Q: A tyrosine lies along a helix of ZapA, a cell division protein from Clostridia, between greasy neighbours and basic ones. An antibody Fv is modelled against that surface.

The target sequence: MEEKKDMQKVAVRIFDEEYIVKGNEQAEYMEMLAAYVDKRMRMISQRNKYLSATKVAVLTALNLADDLNKLQEDYDELVKMIEEDKKNKKE

The starting heavy and light chains: VH: EVQLVESGGGLVKPGGSLRLSCAASGFTLSRSVMHWVRQAPGKGLEWVSSIDRRHDFAYYADSVKGRFTISRDNSGNSLFLQMNSLRVEDTAVYYCARETPVLAGGKLVPSLENWGQGTLVTVSS VL: QSVLTQTPSASGTPGQRVTISCSGSRSNIGFGAIYWFQQFPGAAPQLLIYRDDQRPSGVPARFSGSKSDTSASLAISGLRSEDEAHYYCAASNFVFPEVVFGGGTKVTVL

Backbone model:
């Protein structure tokens, strides 16, 4: 008996390989994530020719981790700016 | 205050080249996603190209891929669009626009509030 | 051309409510962030709405945005003569930095 009847699964292609992605998200969402990862891997491969697909994937993951960290920095900066705007409003 | 000023537009024959510049002030350009958006006379807005933050990954509309190159110069706080093999259908006003994260409802979301005034490119025989 | 479809025109008299529609797909509207821009002749686009229903500072509350899985709407309540302009919807992907524009709607104030 299927355990997760609300779970979606979708076949996607990433860097010329096929994967089955399972999750509780809509199929179009998972396809969009796969297209994004595929595009980033191809861009990194173009800059780093002759790397194995595994190394391209690792570099892609490092780039995405860096993007995540920079988004956290943006969030912290914006919270700080909102606190400063509240101070200035007292004038 | 944030300002974006485009320059480098002009009249060019089909097959020619132009380089557009966008001088940025009031923010660090390398920390923003930057866009080129064009508008043909009497027509709507069309996305052309984007460059991501700090990785310099570039994205292009299919209509310009292989002919246009987006880049930036961090020391000069400027964005560029190199346009090669120009066609009559590339005739448009070209805008640069800044995408920046903002907080809305406790979430980090992109905003496209900052636009330049545009520079006209005319491709004609 | 454009993957977002707008009706080309809309009109109303002062004080009326005008609604502009923008049709697309789940991938660009449902999962994306929707923008609305106002553009006067000879000027750069000006942001009215970002992230579906958020107004930047200085945009009057009579402009409001909403969306569903495949469509977005801009409502202009209390229509004024200065609202006569072109209005563009746009969608950004949450992961790609590209922006897709609709074809625009000319709003005429009668």
């Amino acid at each position: 008996m299927e355990e997760k009847k609300d779970m979606q699964k979708v076949a996607v292609r990433i860097f010329d390989e096929e994967y089955i992605v399972k999750g509780n998200e809509q199929a179009e969402y998972m396809e969009m994530l796969a297209a994004y990862v595929d595009k980033r891997m191809r861009m990194i491969s173009q800059r780093n020719k002759y790397l194995s697909a595994t190394k391209v994937a690792v570099l892609t993951a490092l780039n995405l981790a860096d993007d995540l960290n920079k988004l956290q920095e943006d969030y912290d900066e914006l919270v700080k700016m909102i606190e400063e705007d509240k101070k200035n409003k007292k004038e | 205050e944030v300002q974006l000023v485009e320059s480098g537009g002009g009249l060019v024959k089909p097959g020619g080249s132009l380089r557009l510049s966008c001088a940025a002030s009031g923010f660090t350009l390398s920390r923003s996603v930057m866009h080129w958006v064009r508008q043909a006379p009497g027509k709507g807005l069309e996305w052309v190209s984007s460059i991501d933050r700090r990785h310099d990954f570039a994205y292009y509309a299919d209509s310009v891929k292989g002919r246009f190159t987006i880049s930036r110069d961090n020391s000069g706080n400027s964005l560029f669009l190199q346009m090669n093999s120009l066609r009559v259908e590339d005739t448009a006003v070209y805008y640069c626009a800044r995408e920046t994260p903002v907080l809305a409802g406790g979430k980090l979301v992109p905003s496209l509030e900052n636009w330049g005034q545009g520079t006209l490119v005319t491709v004609s025989s | 051309q454009s993957v977002l479809t707008q009706t080309p025109s809309a009109s109303g008299t002062p004080g009326q409510r005008v609604t502009i529609s923008c049709s697309g797909s789940r991938s660009n509207i449902g999962f994306g962030a929707i923008y609305w821009f106002q553009q006067f002749p000879g000027a750069a686009p000006q942001l009215l709405i970002y992230r579906d229903d958020q107004r930047p500072s200085g945009v009057p509350a009579r402009f409001s945005g909403s969306k569903s899985d495949t469509s977005a709407s801009l409502a202009i309540s209390g229509l004024r003569s200065e609202d006569e302009a072109h209005y563009y919807c746009a969608a950004s992907n949450f992961v790609f930095p590209e922006v897709v524009f609709g074809g625009g709607t000319k709003v005429t104030v009668l």

How should the answers be read?

A: Every structure and every effect on binding is computed, not measured. Numbering runs sequentially along each chain, without an antibody scheme. Each trial is compared with the parent sequence, the best design up to that point.

Q: Does heavy-chain p.Tyr59Val improve binding?

A: No, it is predicted to be roughly neutral. In CDR-H2, the tyrosine rests against target Lys39 and Met43, while the shorter valine only grazes Lys39. A new salt bridge from heavy-chain Asp52 to target Arg40 may compensate. The parent sequence stays.

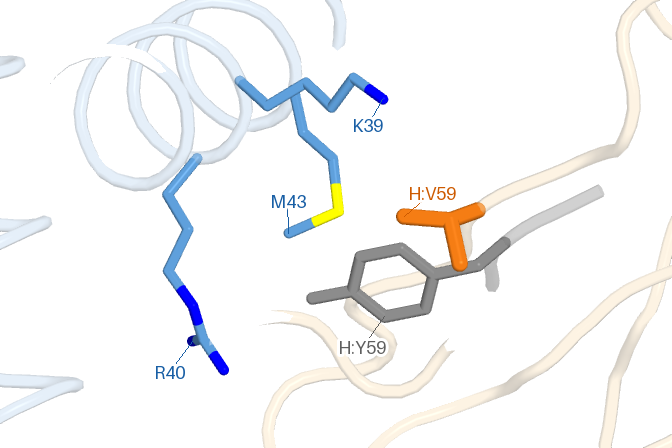
Heavy-chain p.Tyr59Val near target Lys39, Arg40 and Met43, with the old side chain gray, the new one orange and target residues blue. The close-ups each come from a single predicted structure, whose polar contacts are dashed; the text follows the consensus of the predictions, so the two can differ.

Q: Any binding benefit from heavy-chain p.Pro101His and p.Ala104Arg with light-chain p.Val95Phe?

A: No predicted benefit, no harm, so none is kept. In CDR-H3, His101 loosens proline's contact with target Asp74, and position 104 finds no steady partner either way. In CDR-L3, Phe95 extends valine's contact with target Tyr36 to Met32 and Leu33, but light-chain Asn93 loses Met32.

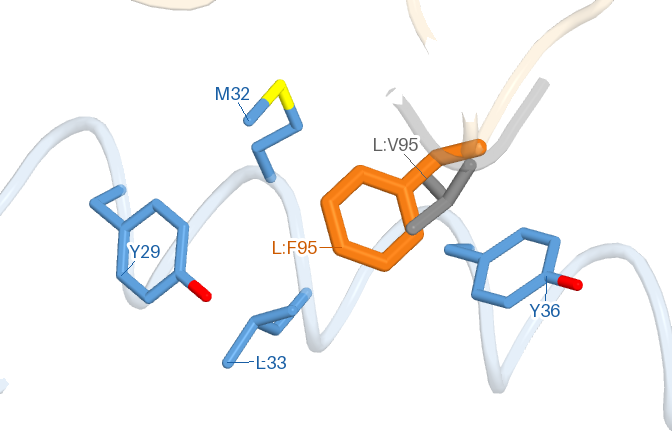
Light-chain p.Val95Phe beside target Met32, Leu33 and Tyr36.

Q: Heavy-chain p.Arg54Ser, p.Val102Pro and p.Leu103Ile with light-chain p.Phe94Tyr: good idea or bad?

A: Bad idea; predicted binding drops, and the variant cannot be placed reliably. In the parent sequence, only Leu103 of these makes firm contact, against target Tyr75, Leu78, Val79 and Ile82. Different branching there, with a proline next door, may disturb CDR-H3's fit to this hydrophobic patch.

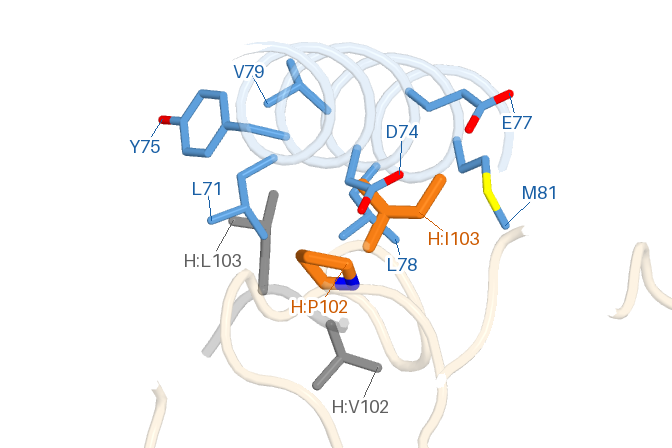
Heavy-chain p.Leu103Ile and p.Val102Pro, laid onto the parent's pose, near target Tyr75, Leu78 and Val79.

Q: Do heavy-chain p.His55Gln, p.Tyr59Leu and p.Leu108Phe make this a weaker binder?

A: Yes, a far weaker one in the prediction, with no dependable pose. In CDR-H2, His55 hydrogen-bonds to target Asp67 and touches Asn63, while Leu108 in CDR-H3 meets target Leu71 and Tyr75. Since position 59 tolerates valine, the other mutations are likelier causes, though neither is isolated.

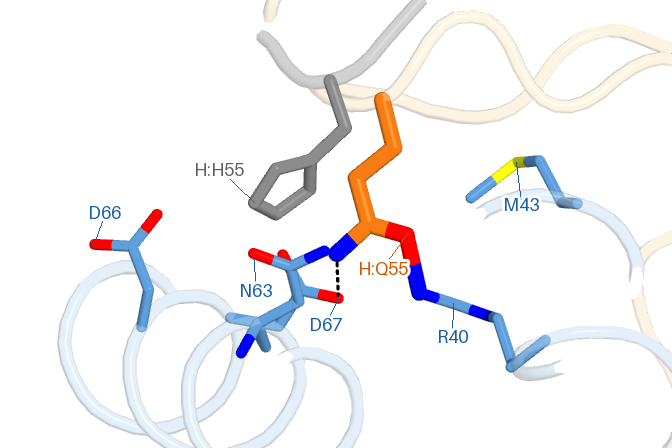
Heavy-chain p.His55Gln near target Asn63, Asp66 and Asp67.

Q: Briefly: light-chain p.Phe31Tyr and binding?

A: No predicted effect, and it is not kept. This CDR-L1 ring still meets target Tyr29 and Met32 but lets go of Gln26 and Glu28, suggesting that those polar contacts add little.

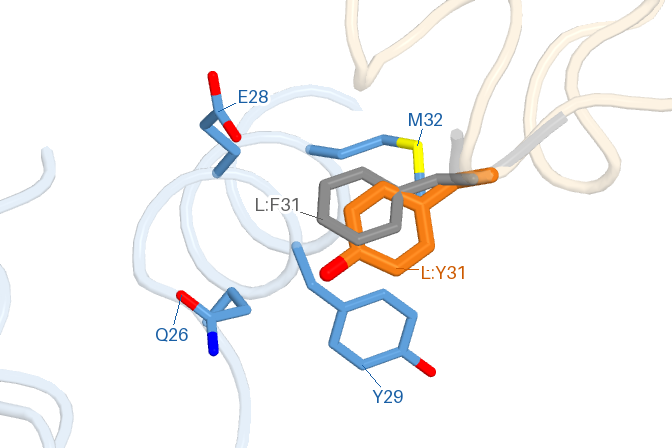
Light-chain p.Phe31Tyr beside target Gln26, Glu28, Tyr29 and Met32.

Q: Do heavy-chain p.Asp52Asn, p.Arg53Ile and p.Asp56Gly with light-chain p.Phe94Tyr improve binding?

A: No, they make predicted binding worse and leave the pose uncertain. Isoleucine cannot replace Arg53's salt bridge to target Asp74, and glycine may loosen CDR-H2 where Asp56 makes a backbone hydrogen bond with target Arg47. The other two positions have no steady contact in the parent sequence.

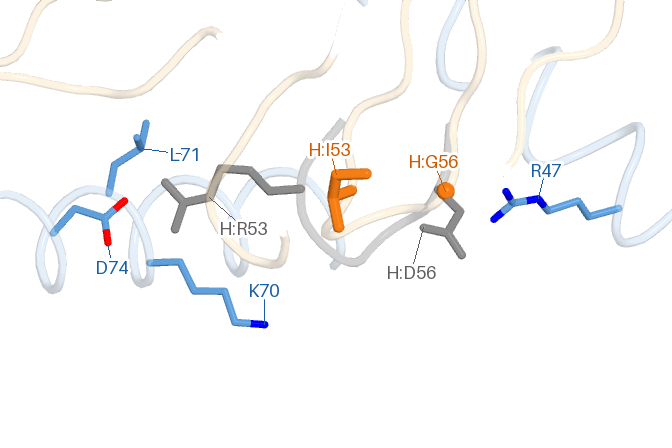
Heavy-chain p.Arg53Ile and p.Asp56Gly near target Arg47 and Asp74.

Q: Any benefit from heavy-chain p.Arg54Pro and p.Leu108Asp with light-chain p.Phe96Ile?

A: None. They are a large predicted liability, and no trustworthy pose emerges. Aspartate would bring a charge against target Leu71 and Tyr75, which is usually costly. Proline may also distort CDR-H2, and isoleucine removes the CDR-L3 ring lying against target Ala35, Tyr36 and Lys39.

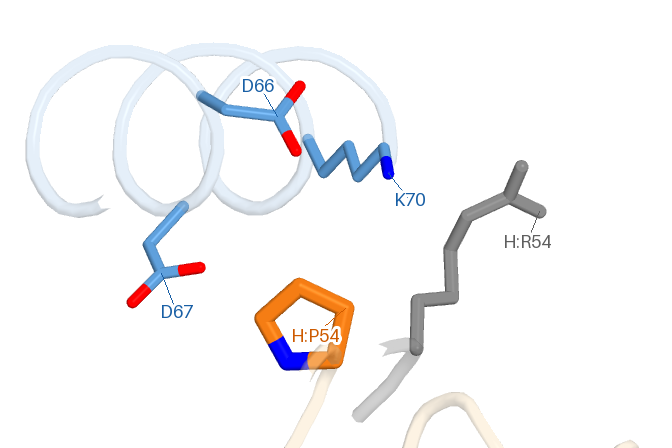
Heavy-chain p.Arg54Pro near target Asp66, Asp67 and Lys70.

Q: Light-chain p.Phe96Lys alone: good idea or bad?

A: Neither, really. Predicted binding holds steady, and the parent sequence stays. Lysine gives up the ring's contacts with target Ala35, Tyr36 and Lys39, while light-chain Val95 takes over target Met32 from Asn93. The ring appears dispensable despite its contacts.

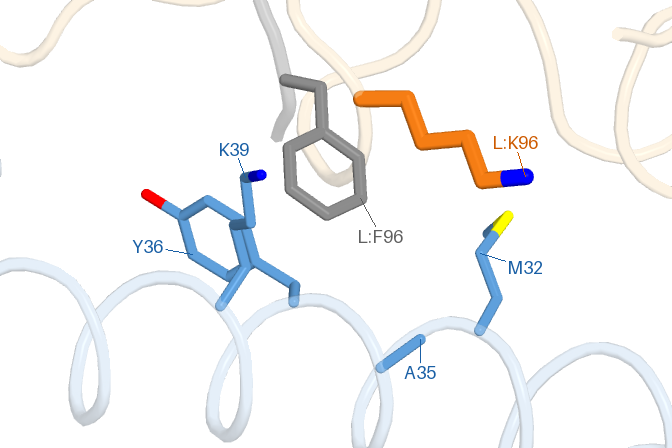
Light-chain p.Phe96Lys beside target Ala35, Tyr36 and Lys39.

Q: Do heavy-chain p.Phe57Ile and p.Gly106Glu with light-chain p.Glu98Pro weaken the binder?

A: Yes, greatly, as modelled, and its placement becomes unreliable. Phe57 in CDR-H2 covers target Arg40, Met43, Ile44 and Arg47, whereas Gly106 and Glu98 only brush target Tyr75 and Lys39 respectively. Losing a glycine or adding a proline can reshape a loop, so contact alone does not identify the cause.

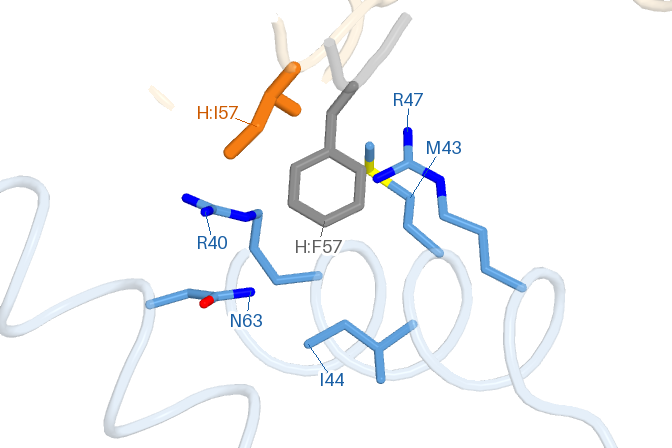
Heavy-chain p.Phe57Ile near target Arg40, Met43, Ile44 and Arg47.

Q: Briefly: heavy-chain p.Pro101Phe and p.Val102Phe with light-chain p.Val95Leu?

A: They severely impair predicted binding, leaving no credible pose. Adjacent bulky rings may crowd CDR-H3 where Pro101 meets target Asp74 and Val102 skims target Leu78. Leucine at light-chain 95 seems less suspect, since a set with phenylalanine there is neutral.

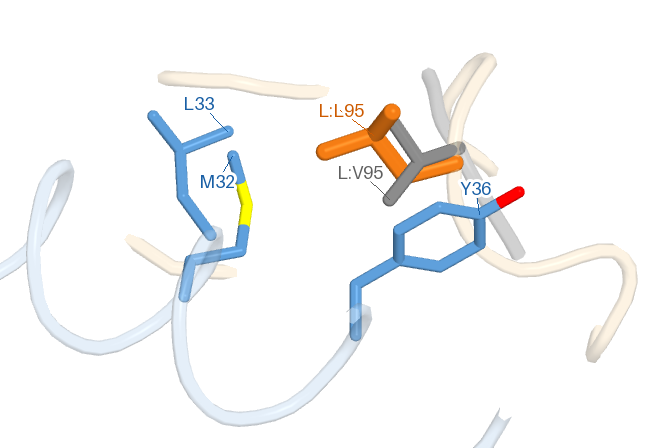
Light-chain p.Val95Leu near target Met32, Leu33 and Tyr36.

Q: Do heavy-chain p.Arg54Tyr and p.His55Arg with light-chain p.Arg26Pro improve binding?

A: Yes, in the prediction, and all are carried into the new parent sequence. Arg54 only grazes target Lys70; Tyr54 lies against Asp67, Lys70 and Leu71 and hydrogen-bonds to Asp74 and the target backbone. Arg55 turns histidine's hydrogen bond into salt bridges with target Asp66 and Asp67, despite nearby Arg40 and Lys70.

Heavy-chain Arg31 gains a salt bridge to target Glu73, while heavy-chain Arg53 and Pro101 lose target Asp74. Pro26 in CDR-L1 gives up a salt bridge to target Glu28. The richer CDR-H2 contacts plausibly drive the gain, but no mutation is isolated.

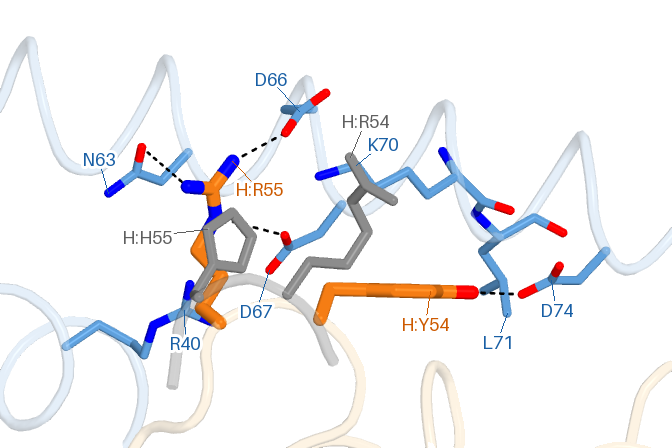
Heavy-chain p.Arg54Tyr and p.His55Arg beside target Asp66, Asp67, Lys70, Leu71 and Asp74.

Q: Any benefit from heavy-chain p.Arg31Gly, p.Tyr54Asp, p.Arg55Phe and p.Tyr59Thr?

A: None. The predicted loss is large and the pose unresolved. The set removes the arginines that pair with the target's acidic helix, Arg31 in CDR-H1 and Arg55. It also puts a negative charge near target Asp67 and Asp74, where repulsion seems likely, and shortens the side chain facing target Met43.

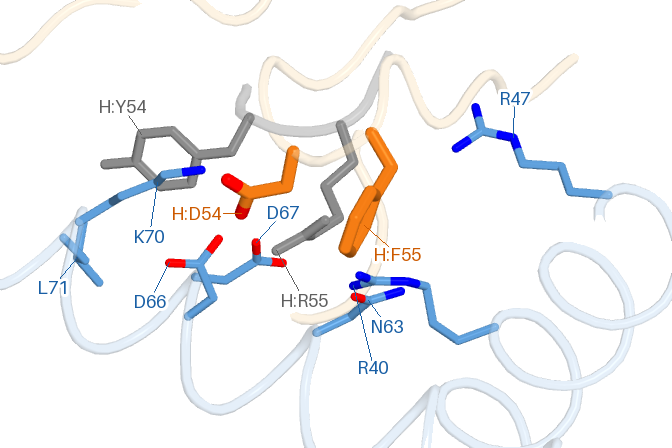
Heavy-chain p.Arg55Phe and p.Tyr54Asp, laid onto the parent's pose, near target Asp66, Asp67 and Lys70.

Q: Heavy-chain p.Pro101Leu: good idea or bad?

A: Good idea; predicted affinity rises, and it joins the parent sequence. Proline now only skims target Leu78, and leucine lightly touches Leu71, Asp74 and Leu78. Heavy-chain Tyr54 also settles against target Asp74. Such small changes hardly explain the gain; leucine may let the loops seat better.

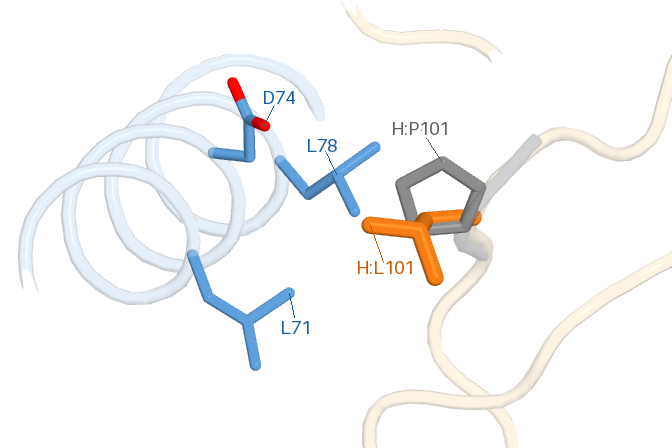
Heavy-chain p.Pro101Leu beside target Leu71, Asp74 and Leu78.

Q: Do heavy-chain p.Phe57Ile and p.Gly106Lys with light-chain p.Val95Leu make a weaker binder?

A: Not weaker, just equivalent in the prediction, so they are not kept. Ile57 retains target Arg40 and Met43 but loses Ile44 and Arg47. Lys106 brushes target Tyr75 as glycine does, and Leu95 keeps target Met32 and Tyr36. Isoleucine at 57 is therefore tolerable, at least in this setting.

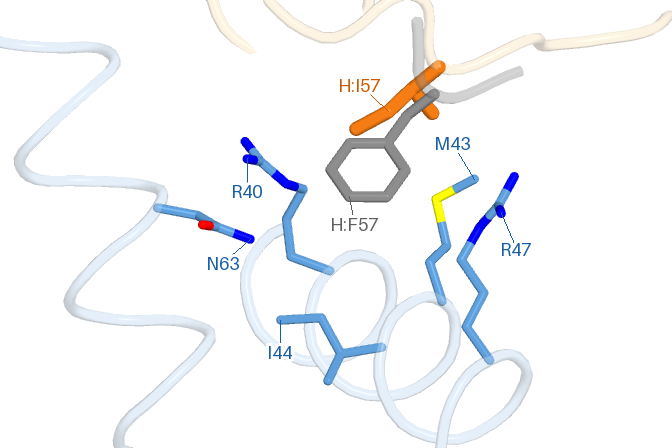
Heavy-chain p.Phe57Ile beside target Arg40, Met43, Ile44 and Arg47.

Q: Briefly: heavy-chain p.Phe57Leu and p.Leu108Met with light-chain p.Phe31Tyr and p.Val95Leu?

A: They improve predicted binding, and all enter the parent sequence. Flexible Met108 adds target Leu78 to Leu71 and Tyr75, although heavy-chain Leu103 loses target Ile82. Leu95 trades target Met32 for Leu33, and light-chain Phe94 now meets target Tyr29 and Met32. Leu57 narrows to target Arg40 and Met43, and Tyr31 to target Tyr29 and Met32. Better hydrophobic fit is a plausible reason, with the credit undivided.

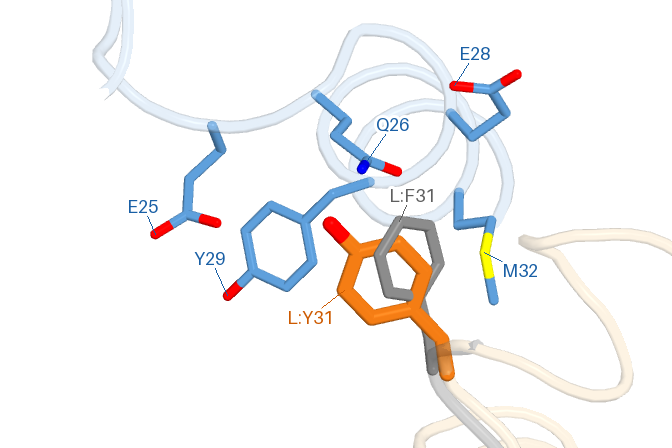
Light-chain p.Phe31Tyr beside target Gln26, Glu28, Tyr29 and Met32.

Q: Do heavy-chain p.Tyr54Arg and p.Arg55Ser with light-chain p.Tyr31Phe and p.Leu95Phe improve binding?

A: No, predicted binding is far worse, with no settled pose. Serine cannot form Arg55's salt bridges to target Asp66 and Asp67, and Tyr54's ring and hydroxyl are gone. These losses seem likelier causes than the light-chain changes near target Tyr29 and Tyr36, positions where phenylalanine is tolerated earlier.

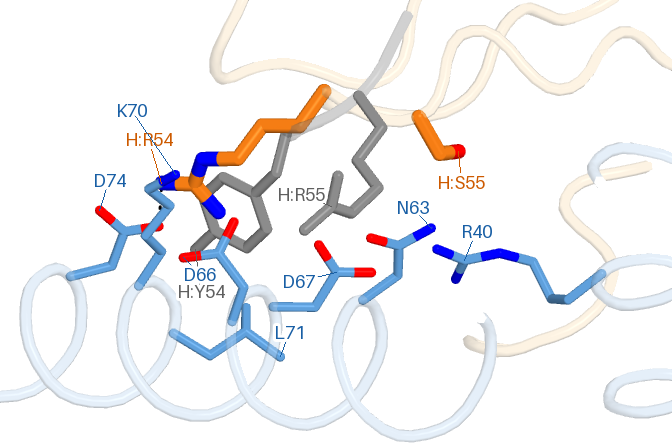
Heavy-chain p.Tyr54Arg and p.Arg55Ser near target Asp66, Asp67, Lys70 and Asp74.

Q: Any benefit from heavy-chain p.Tyr54Arg, p.Gly106Lys and p.Met108Leu with light-chain p.Tyr31Phe?

A: None. They are a large predicted liability. Arg54 touches only target Lys70, without tyrosine's hydrogen bonds. Heavy-chain Arg31 loses its salt bridges to target Glu73 and Asp74, though heavy-chain Arg53 regains Asp74. Lys106 and Leu108 preserve their positions' contacts, and Phe31 trades target Met32 for Gln26 and Glu28. Losing Tyr54 is the likeliest cause, but it is not tested alone.

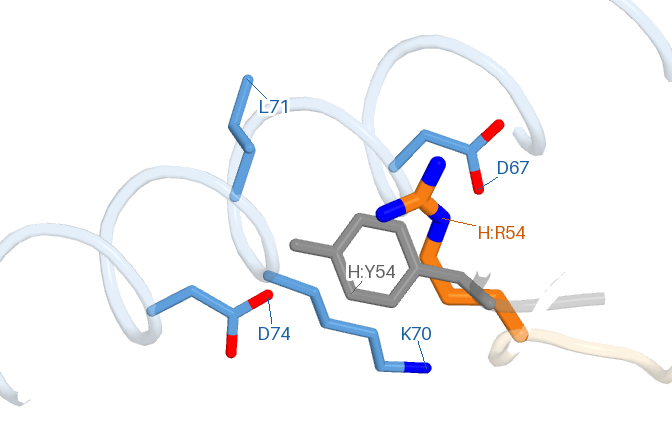
Heavy-chain p.Tyr54Arg beside target Asp67, Lys70, Leu71 and Asp74.

Q: Which design comes out best?

A: The one with heavy-chain Tyr54, Arg55, Leu57, Leu101 and Met108 and light-chain Pro26, Tyr31 and Leu95. It is predicted to bind far better than the start, with a confidently modelled interface.

Its sequence: VH: EVQLVESGGGLVKPGGSLRLSCAASGFTLSRSVMHWVRQAPGKGLEWVSSIDRYRDLAYYADSVKGRFTISRDNSGNSLFLQMNSLRVEDTAVYYCARETLVLAGGKMVPSLENWGQGTLVTVSS VL: QSVLTQTPSASGTPGQRVTISCSGSPSNIGYGAIYWFQQFPGAAPQLLIYRDDQRPSGVPARFSGSKSDTSASLAISGLRSEDEAHYYCAASNFLFPEVVFGGGTKVTVL

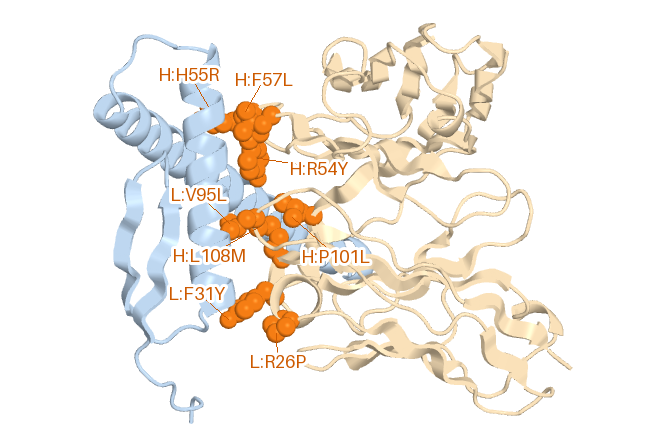
The final complex, with the target pale blue, the binder pale orange and side chains that differ from the start as orange spheres.

Q: What does this target want from a binder?

A: Along the target's acidic stretch from Asp66 to Asp74, the predictions favor heavy-chain arginines at 31 and 55 for salt bridges, and a tyrosine at 54 that both packs and hydrogen-bonds. Around target Leu71, Tyr75 and Leu78, they favor aliphatic side chains: heavy-chain Leu101, Leu103 and Met108. Target Tyr29, Met32, Leu33 and Tyr36 suit the rings and leucine at light-chain 31, 94 and 95. Heavy-chain 57 and 59 and light-chain 96 contact the target but accept some substitution.

The predictions disfavor sets that remove heavy-chain Tyr54 or Arg55, put aspartate at heavy-chain 54 or 108, or crowd heavy-chain 101 and 102 with rings, although each of these warnings rests on combined mutations.